# Substitutions in an antibody Fv against a Paenibacillus DUF7660 protein

The target is a DUF7660 family protein from an unclassified Paenibacillus.

Target sequence: MGKPNDLIDHIKTKEDFIQFVSLLRDNLAHKPEEWENRALADYFDAIESWMQDMDGFYQNQNKETPADASWQLFASILMAAKYYE

Starting Fv, numbered sequentially along each chain: VH: EVQLVQSGGGLVQPGRSLRLSCTASGFTFSSRAMSWVRQAPGKGLEWVGFIQKKTKSYTTEYAASVKGRFTISRDDSKSIAYLQMNSLKTEDTAVYYCTRLTIEFAYWGQGTLVTVSS VL: DVVMTQSPLSLPVTPGEPASISCRSSQSYVSGDGQDRLDWYLQKPGQSPQLLIYLASNRLSGVPDRFSGSGSGTDFTLKISRVEAEDVGVYYCMQKQRGRILTFGPGTKVDIK

In silico complex, binder last:
């Protein structure tokens, strides 16, 4: 979505992913109003929902759904779960 | 392919009741919230309400114009969403759409006309 | 309560010419990825509404590139670079609110003159 492409496109390594998770944690602490899914159960529910829909997300960007897990894909999932319903 | 197929409309007199159905296919119905939107003849789109999925305890919300008269429900085993409309008024005359809206997608049923007239 | 307005409410256009539609919301709503939760719909005569633009500026797959969305906060614009006959219909902006309430603008009827 919008700015996530800038951050997520740069994630290649485990170290990049750890930094991303730290930024996401800090975002929750400082800007909780941006989070639709603040309870843990809601966050996991959003992960499931987004993953069920992710083919369409990539199709809208003229991309194929990743065939394999990657640090970039994990970051995409965690970012989407912040707000996906 | 996602499909929302609606039924149950028609002509009714004021004060009567009508139930609309929306049968879903092509996605995991039980894991999605469903919404209803209506459109009076020649007018714009108006949100009616929604029902949450099971993991969100099936909570509902309604527009002020219908609250207390309309009830949204669902049967996950049949993949059907319902809009029960009680105490119908002439201003409820509209095409009613069921929808599944996500951030990147919008799926709409074909619409069902409800005409409330003496 | 969120109030949405659109301008103009009626927009006759000559085929091949550009069209621009404004949408204003009384309240900003930004999703967690920094994108405004503002969608644009087209309702062609006799049809259900169809999504064109989501999150203010993203075209849905299959939507021609002559459509573009822009804006942020409370002010948004849909542009059609060259209007074609199949673009006739009513264009609605819609803002998704916290709690899954949907608020639609009043619509802009685009027609060929």

All structures and binding effects here come from computation rather than measurement.

## 1. Light-chain R37Y and R100K

Combining light-chain R37Y and R100K reduces predicted binding, so the starting design remains the incumbent. Both arginines originally form salt bridges with target E85. Lysine at 100 preserves its bridge and still lies against that glutamate, whereas tyrosine at 37 gives up the charge pair and only grazes target Y83. That makes R37Y the likelier cause, although neither substitution is tested alone.

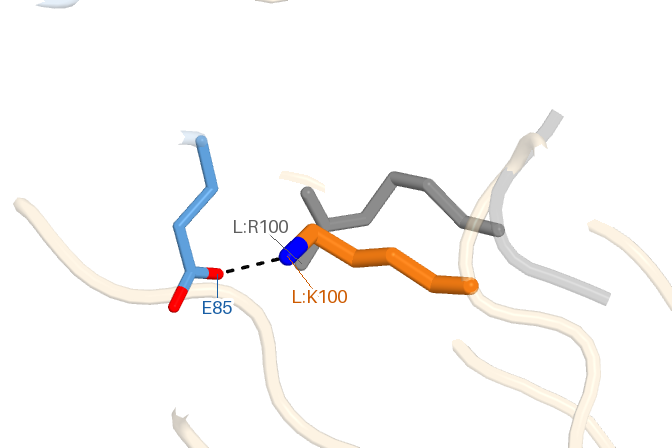
Light-chain R100K beside target E85, with the old side chain in gray, the new one in orange and the target in blue. Each close-up shows one of several predicted models, with close polar atoms joined by dashes; the text follows the consensus of the predictions, so the two can differ.

## 2. Heavy-chain S31N

Heavy-chain S31N leaves predicted binding essentially unchanged and is not kept. This CDR-H1 serine hydrogen-bonds to target Q52, and asparagine does the same. Either small polar side chain appears able to satisfy the glutamine's amide.

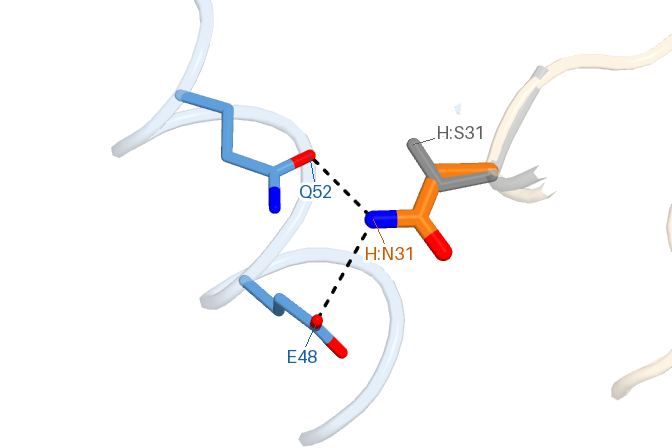
Heavy-chain S31N with target E48 and Q52.

## 3. Heavy-chain S31V and light-chain R37W

The mutant with heavy-chain S31V and light-chain R37W ranks worse, and the incumbent stays. Valine has no hydroxyl to bond with target Q52 and merely brushes that residue, S49 and E85. In CDR-L1, tryptophan trades the salt bridge with target E85 for a glancing contact with Y83.

Elsewhere, light-chain S61 loses its backbone hydrogen bond to target N60, while heavy-chain T102 settles against target Y84 and light-chain D33 against target N5. The added packing seems not to repay the lost polar interactions.

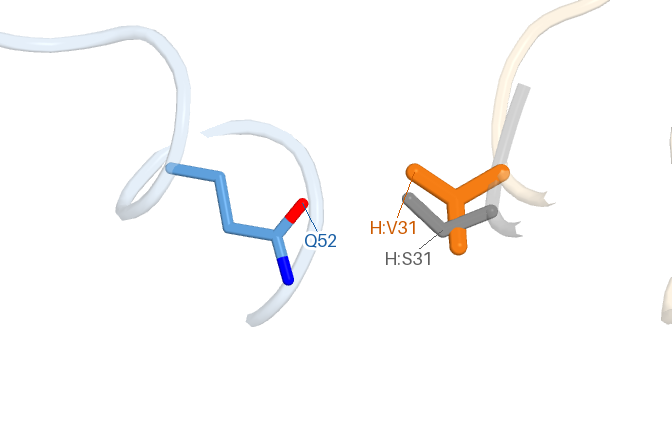
Heavy-chain S31V next to target Q52.

## 4. Heavy-chain R32K and F105T

With heavy-chain R32K and F105T, the ranking is about level, and neither is carried forward. Lysine in CDR-H1 retains the salt bridge to target D53 and the hydrogen bonding to S49. It stops packing against S49 but adds a bond to target Q52. In CDR-H3, phenylalanine had covered target G56, while the smaller threonine just reaches N60.

Heavy-chain K53 also loses its bond to target S49, and light-chain K96 its bridge to target E85. These changes may each be minor or may offset one another.

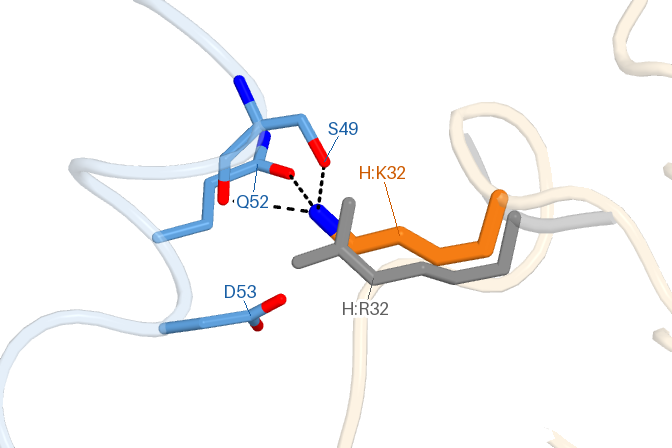
Heavy-chain R32K among target S49, Q52 and D53.

## 5. Heavy-chain T28Y and light-chain S61H

Together, heavy-chain T28Y and light-chain S61H improve predicted binding, making this mutant the incumbent. The CDR-H1 threonine hardly reached target Q52, but tyrosine rests against it. In CDR-L2, histidine preserves serine's packing against target Q59 and N60 and its backbone bond to N60, then adds a hydrogen bond to the Q59 backbone.

Both rings extend the contact without sacrificing what the smaller residues did. That plausibly explains the gain, though the credit cannot be divided between them.

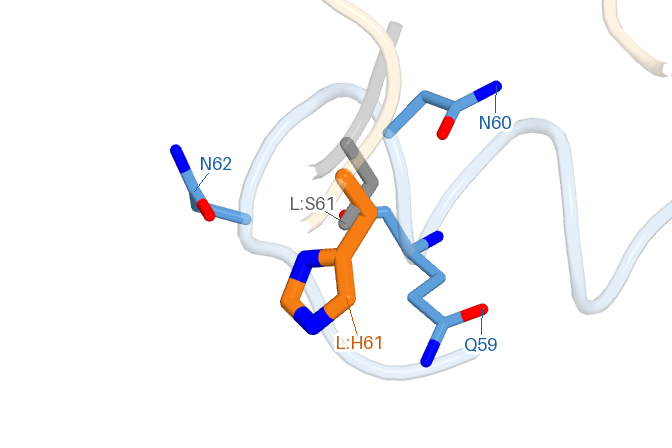
Light-chain S61H with target Q59, N60 and N62.

## 6. Heavy-chain S31A and light-chain R37M

Pairing heavy-chain S31A with light-chain R37M is predicted to destabilize the complex, so both are dropped. Alanine, like valine, forfeits the hydrogen bond to target Q52. Light-chain R37 only skims target Y83 in this incumbent, with no E85 bridge, and methionine finds no lasting partner. Light-chain S31 loses its bond to target E36, while light-chain R98 gains one to the target E33 backbone.

The missing heavy-chain hydroxyl is a reasonable suspect. However, every mutant replacing light-chain R37 has also ranked worse, and a lost salt bridge cannot explain them all.

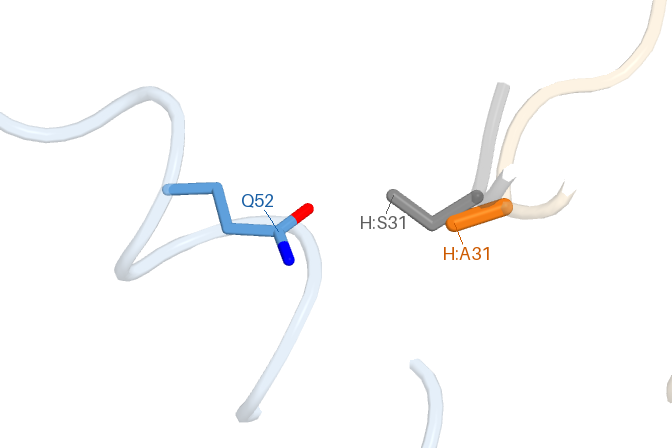
Heavy-chain S31A beside target Q52.

## 7. Heavy-chain T55H and F105R

The mutant carrying heavy-chain T55H and F105R ranks better and takes over as incumbent. In CDR-H2, threonine's hydrogen bond to target D45 gives way to a histidine that lies against target A41 and D45 and bonds to D42. In CDR-H3, arginine still covers target G56 and also hydrogen-bonds to Q59 and N60, which a phenyl ring cannot do.

Heavy-chain E104 additionally gains packing with target G56, and light-chain Y54 a bond to target N60. Both new side chains combine bulk with hydrogen-bond donors, which probably suits these acid- and amide-rich patches, but either could account for the improvement.

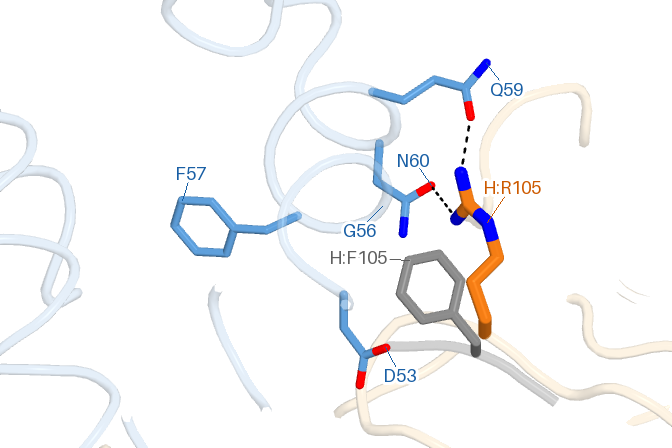
Heavy-chain F105R with target D53, G56, F57, Q59 and N60.

## 8. Light-chain G32S and S57A

Predicted binding falls with light-chain G32S and S57A, and the incumbent holds. The CDR-L1 glycine bonds through its backbone to target K82. Serine instead leans on target E34 and bonds to its backbone. The bond from light-chain S31 to target E36 disappears, as does the packing of heavy-chain E104 against target G56.

S57A, in CDR-L2, removes only a faint contact with target K3. A disturbed CDR-L1 is therefore the more plausible cause, perhaps because glycine allows a backbone shape that serine disfavors.

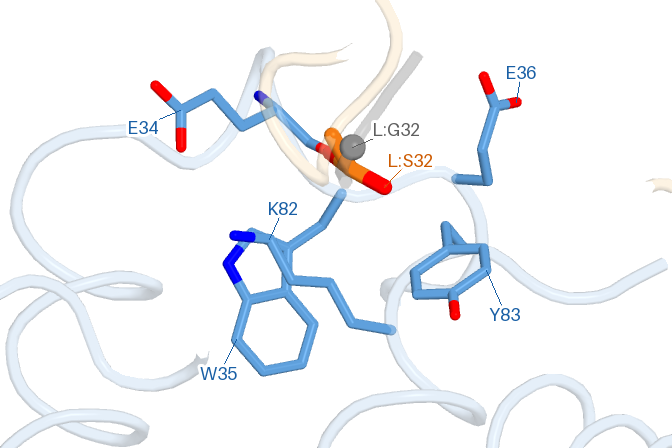
Light-chain G32S near target E34, E36, K82 and Y83.

## 9. Light-chain D33P and L60I

Light-chain D33P with L60I makes no appreciable difference to predicted binding, and neither is retained. Proline in CDR-L1 contacts target M1, while light-chain Q35 takes over the aspartate's packing against target P4 and Y83. At CDR-L2 position 60, both side chains only brush target N60.

Light-chain S31 and G32 lose their bonds to target E36 and K82, respectively, and light-chain H61 loses its packing with target N60. The same CDR-L1 bonds vanished in the previous mutant, so either the new packing compensates or their loss does not fully explain that result.

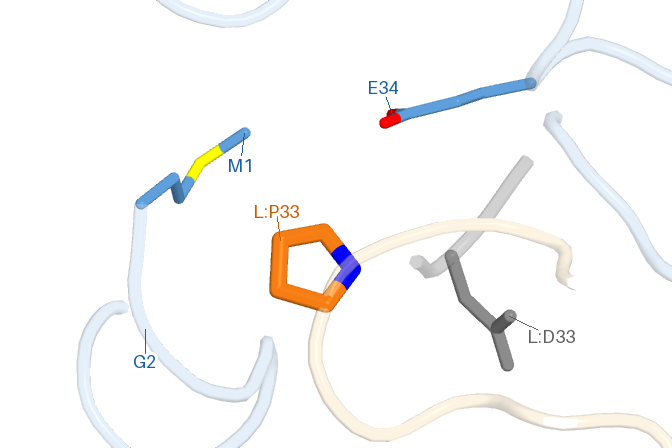
Light-chain D33P with target M1, G2 and E34, with the old binder overlaid on the new pose.

## 10. Heavy-chain L101Q and E104I

Heavy-chain L101Q plus E104I ranks about even with the incumbent, which stays. Both sit in CDR-H3, where neither leucine nor glutamine at 101 engages the target consistently. Isoleucine at 104 reproduces glutamate's packing against target G56 and F57 and its backbone bond to N60, suggesting that the negative charge is dispensable.

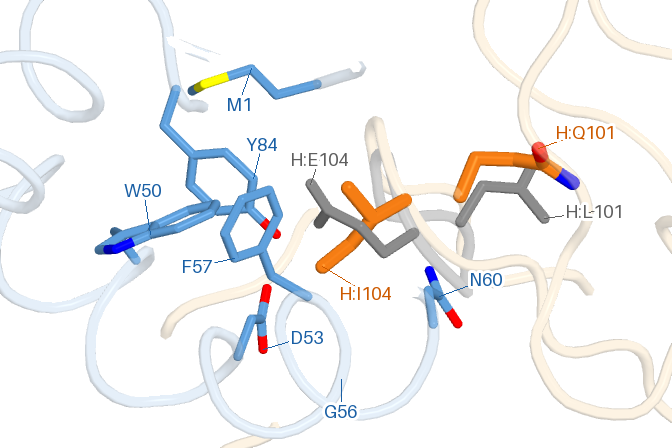
Heavy-chain E104I and L101Q with target residues including W50, G56, F57, N60 and Y84.

## 11. Heavy-chain K53Y and light-chain Y54Q

Heavy-chain K53Y with light-chain Y54Q sharply reduces predicted binding and is discarded. The CDR-H2 lysine had a salt bridge to target D45 and a hydrogen bond to S49, whereas tyrosine simply rests against D45. Neighboring heavy-chain H55 loses its hold on target A41 and D42, and heavy-chain R32 its bond to the target S49 backbone. In the light-chain framework, glutamine keeps the bond to target N60 but not the packing.

New contacts from heavy-chain T102 and E104 to target Y84, and from light-chain K96 to target E85, fail to compensate. Disruption of CDR-H2 is the likeliest explanation, although Y54Q may contribute.

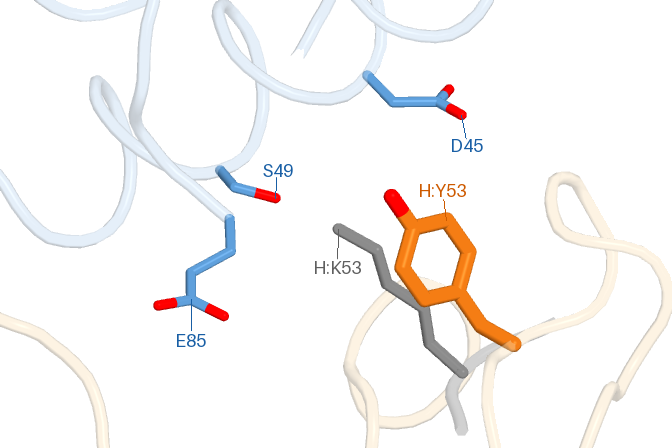
Heavy-chain K53Y with target D45, S49 and E85.

## 12. Heavy-chain K56D

On its own, heavy-chain K56D is predicted to destabilize the complex greatly, so lysine stays. Its salt bridge from CDR-H2 to target D42 is replaced by a carboxylate close to both D42 and D45. Heavy-chain K53 also loses its bond to target S49, and heavy-chain E104 its packing against target G56. Turning attraction into repulsion at this acidic patch most likely drives the loss.

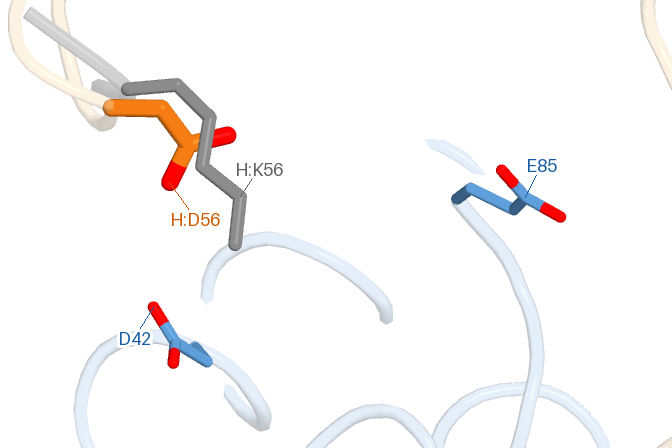
Heavy-chain K56D with target D42 and E85.

## 13. Light-chain S57N

Predicted binding is effectively unchanged by light-chain S57N, which is not adopted. Serine makes only marginal contact with target K3, and asparagine has no persistent partner. This CDR-L2 position appears to contribute little.

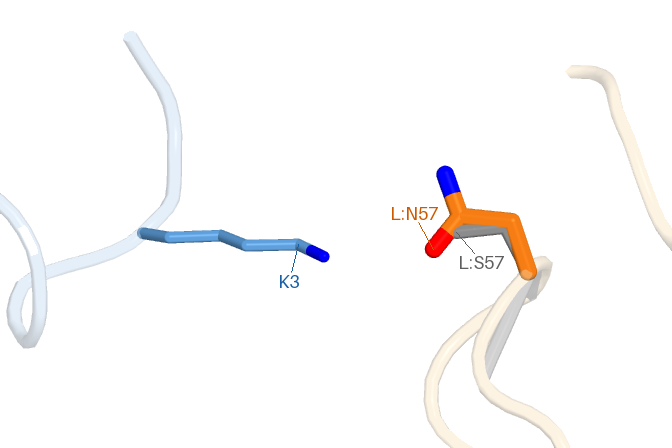
Light-chain S57N near target K3.

## 14. Heavy-chain E104Y

Heavy-chain E104Y is predicted to stabilize the complex and joins the incumbent. Tyrosine preserves the contacts with target G56, F57 and N60, adds packing against target W50 and Y84, and hydrogen-bonds to W50. Because isoleucine made no evident difference here alongside L101Q, the gain probably comes from reaching these aromatic residues more than from removing a charge.

Heavy-chain K53 gains a bond to the target E85 backbone, and heavy-chain T102 now meets target D53. Packing is lost between heavy-chain R105 and target G56, and between light-chain H61 and target N60.

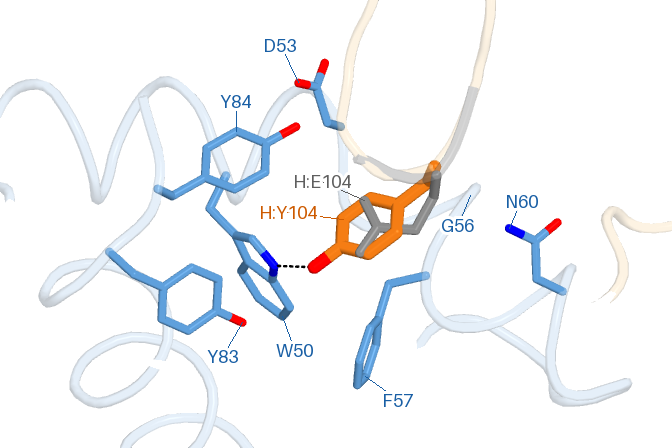
Heavy-chain E104Y among target W50, G56, F57, N60 and Y84.

## 15. Heavy-chain R105Y

The heavy-chain R105Y mutant ranks worse, so arginine is retained. Tyrosine lies against target G56 and bonds to its backbone, and light-chain H61 regains its packing with target N60. However, arginine's hydrogen bonds to target Q59 and N60 are gone. Reaching those residues seems more valuable than covering the glycine with a ring.

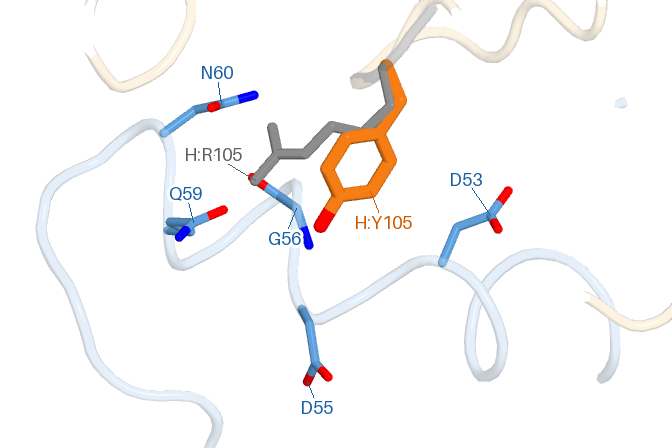
Heavy-chain R105Y with target D53, D55, G56, Q59 and N60.

## The final design and what the target wants

The best design is mutant 14, which carries heavy-chain T28Y, T55H, E104Y and F105R plus light-chain S61H. It ranks far better than the start, and its interface is predicted with confidence.

Final Fv: VH: EVQLVQSGGGLVQPGRSLRLSCTASGFYFSSRAMSWVRQAPGKGLEWVGFIQKKHKSYTTEYAASVKGRFTISRDDSKSIAYLQMNSLKTEDTAVYYCTRLTIYRAYWGQGTLVTVSS VL: DVVMTQSPLSLPVTPGEPASISCRSSQSYVSGDGQDRLDWYLQKPGQSPQLLIYLASNRLHGVPDRFSGSGSGTDFTLKISRVEAEDVGVYYCMQKQRGRILTFGPGTKVDIK

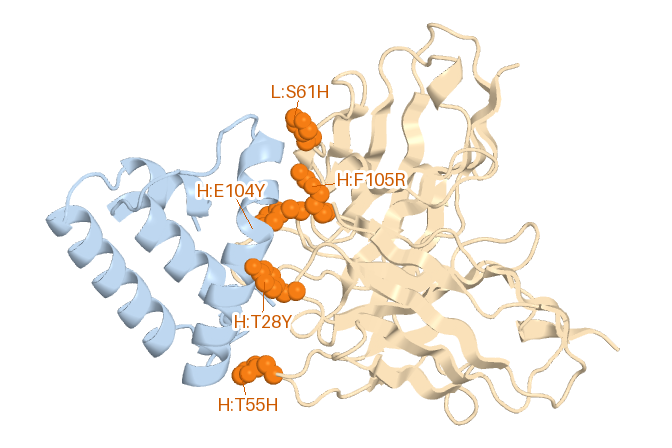
The whole final complex, with the target in pale blue, the binder in pale orange and side chains that differ from the start as orange spheres.

The predictions favor positive charge opposite the target's acids. The clearest case is heavy-chain K56 at target D42, followed by heavy-chain K53 at target D45. Heavy-chain R32 and R100 likewise pair with target D53, and light-chain R98 and R100 with target E36 and E85, though their individual worth is untested.

In CDR-H3, they favor a hydrogen-bonding aromatic at heavy-chain 104 for the patch around target W50, F57 and Y84, and a long donor at heavy-chain 105 for target Q59 and N60. Polar rings also look useful at heavy-chain 28 and 55 and light-chain 61, although each arrived as half of a pair.

The main thing to avoid is an acid facing target D42 and D45. On the weaker evidence of paired substitutions, the predictions also favor keeping lysine at heavy-chain 53, a small hydrogen-bonding residue at heavy-chain 31, and light-chain G32, R37 and Y54.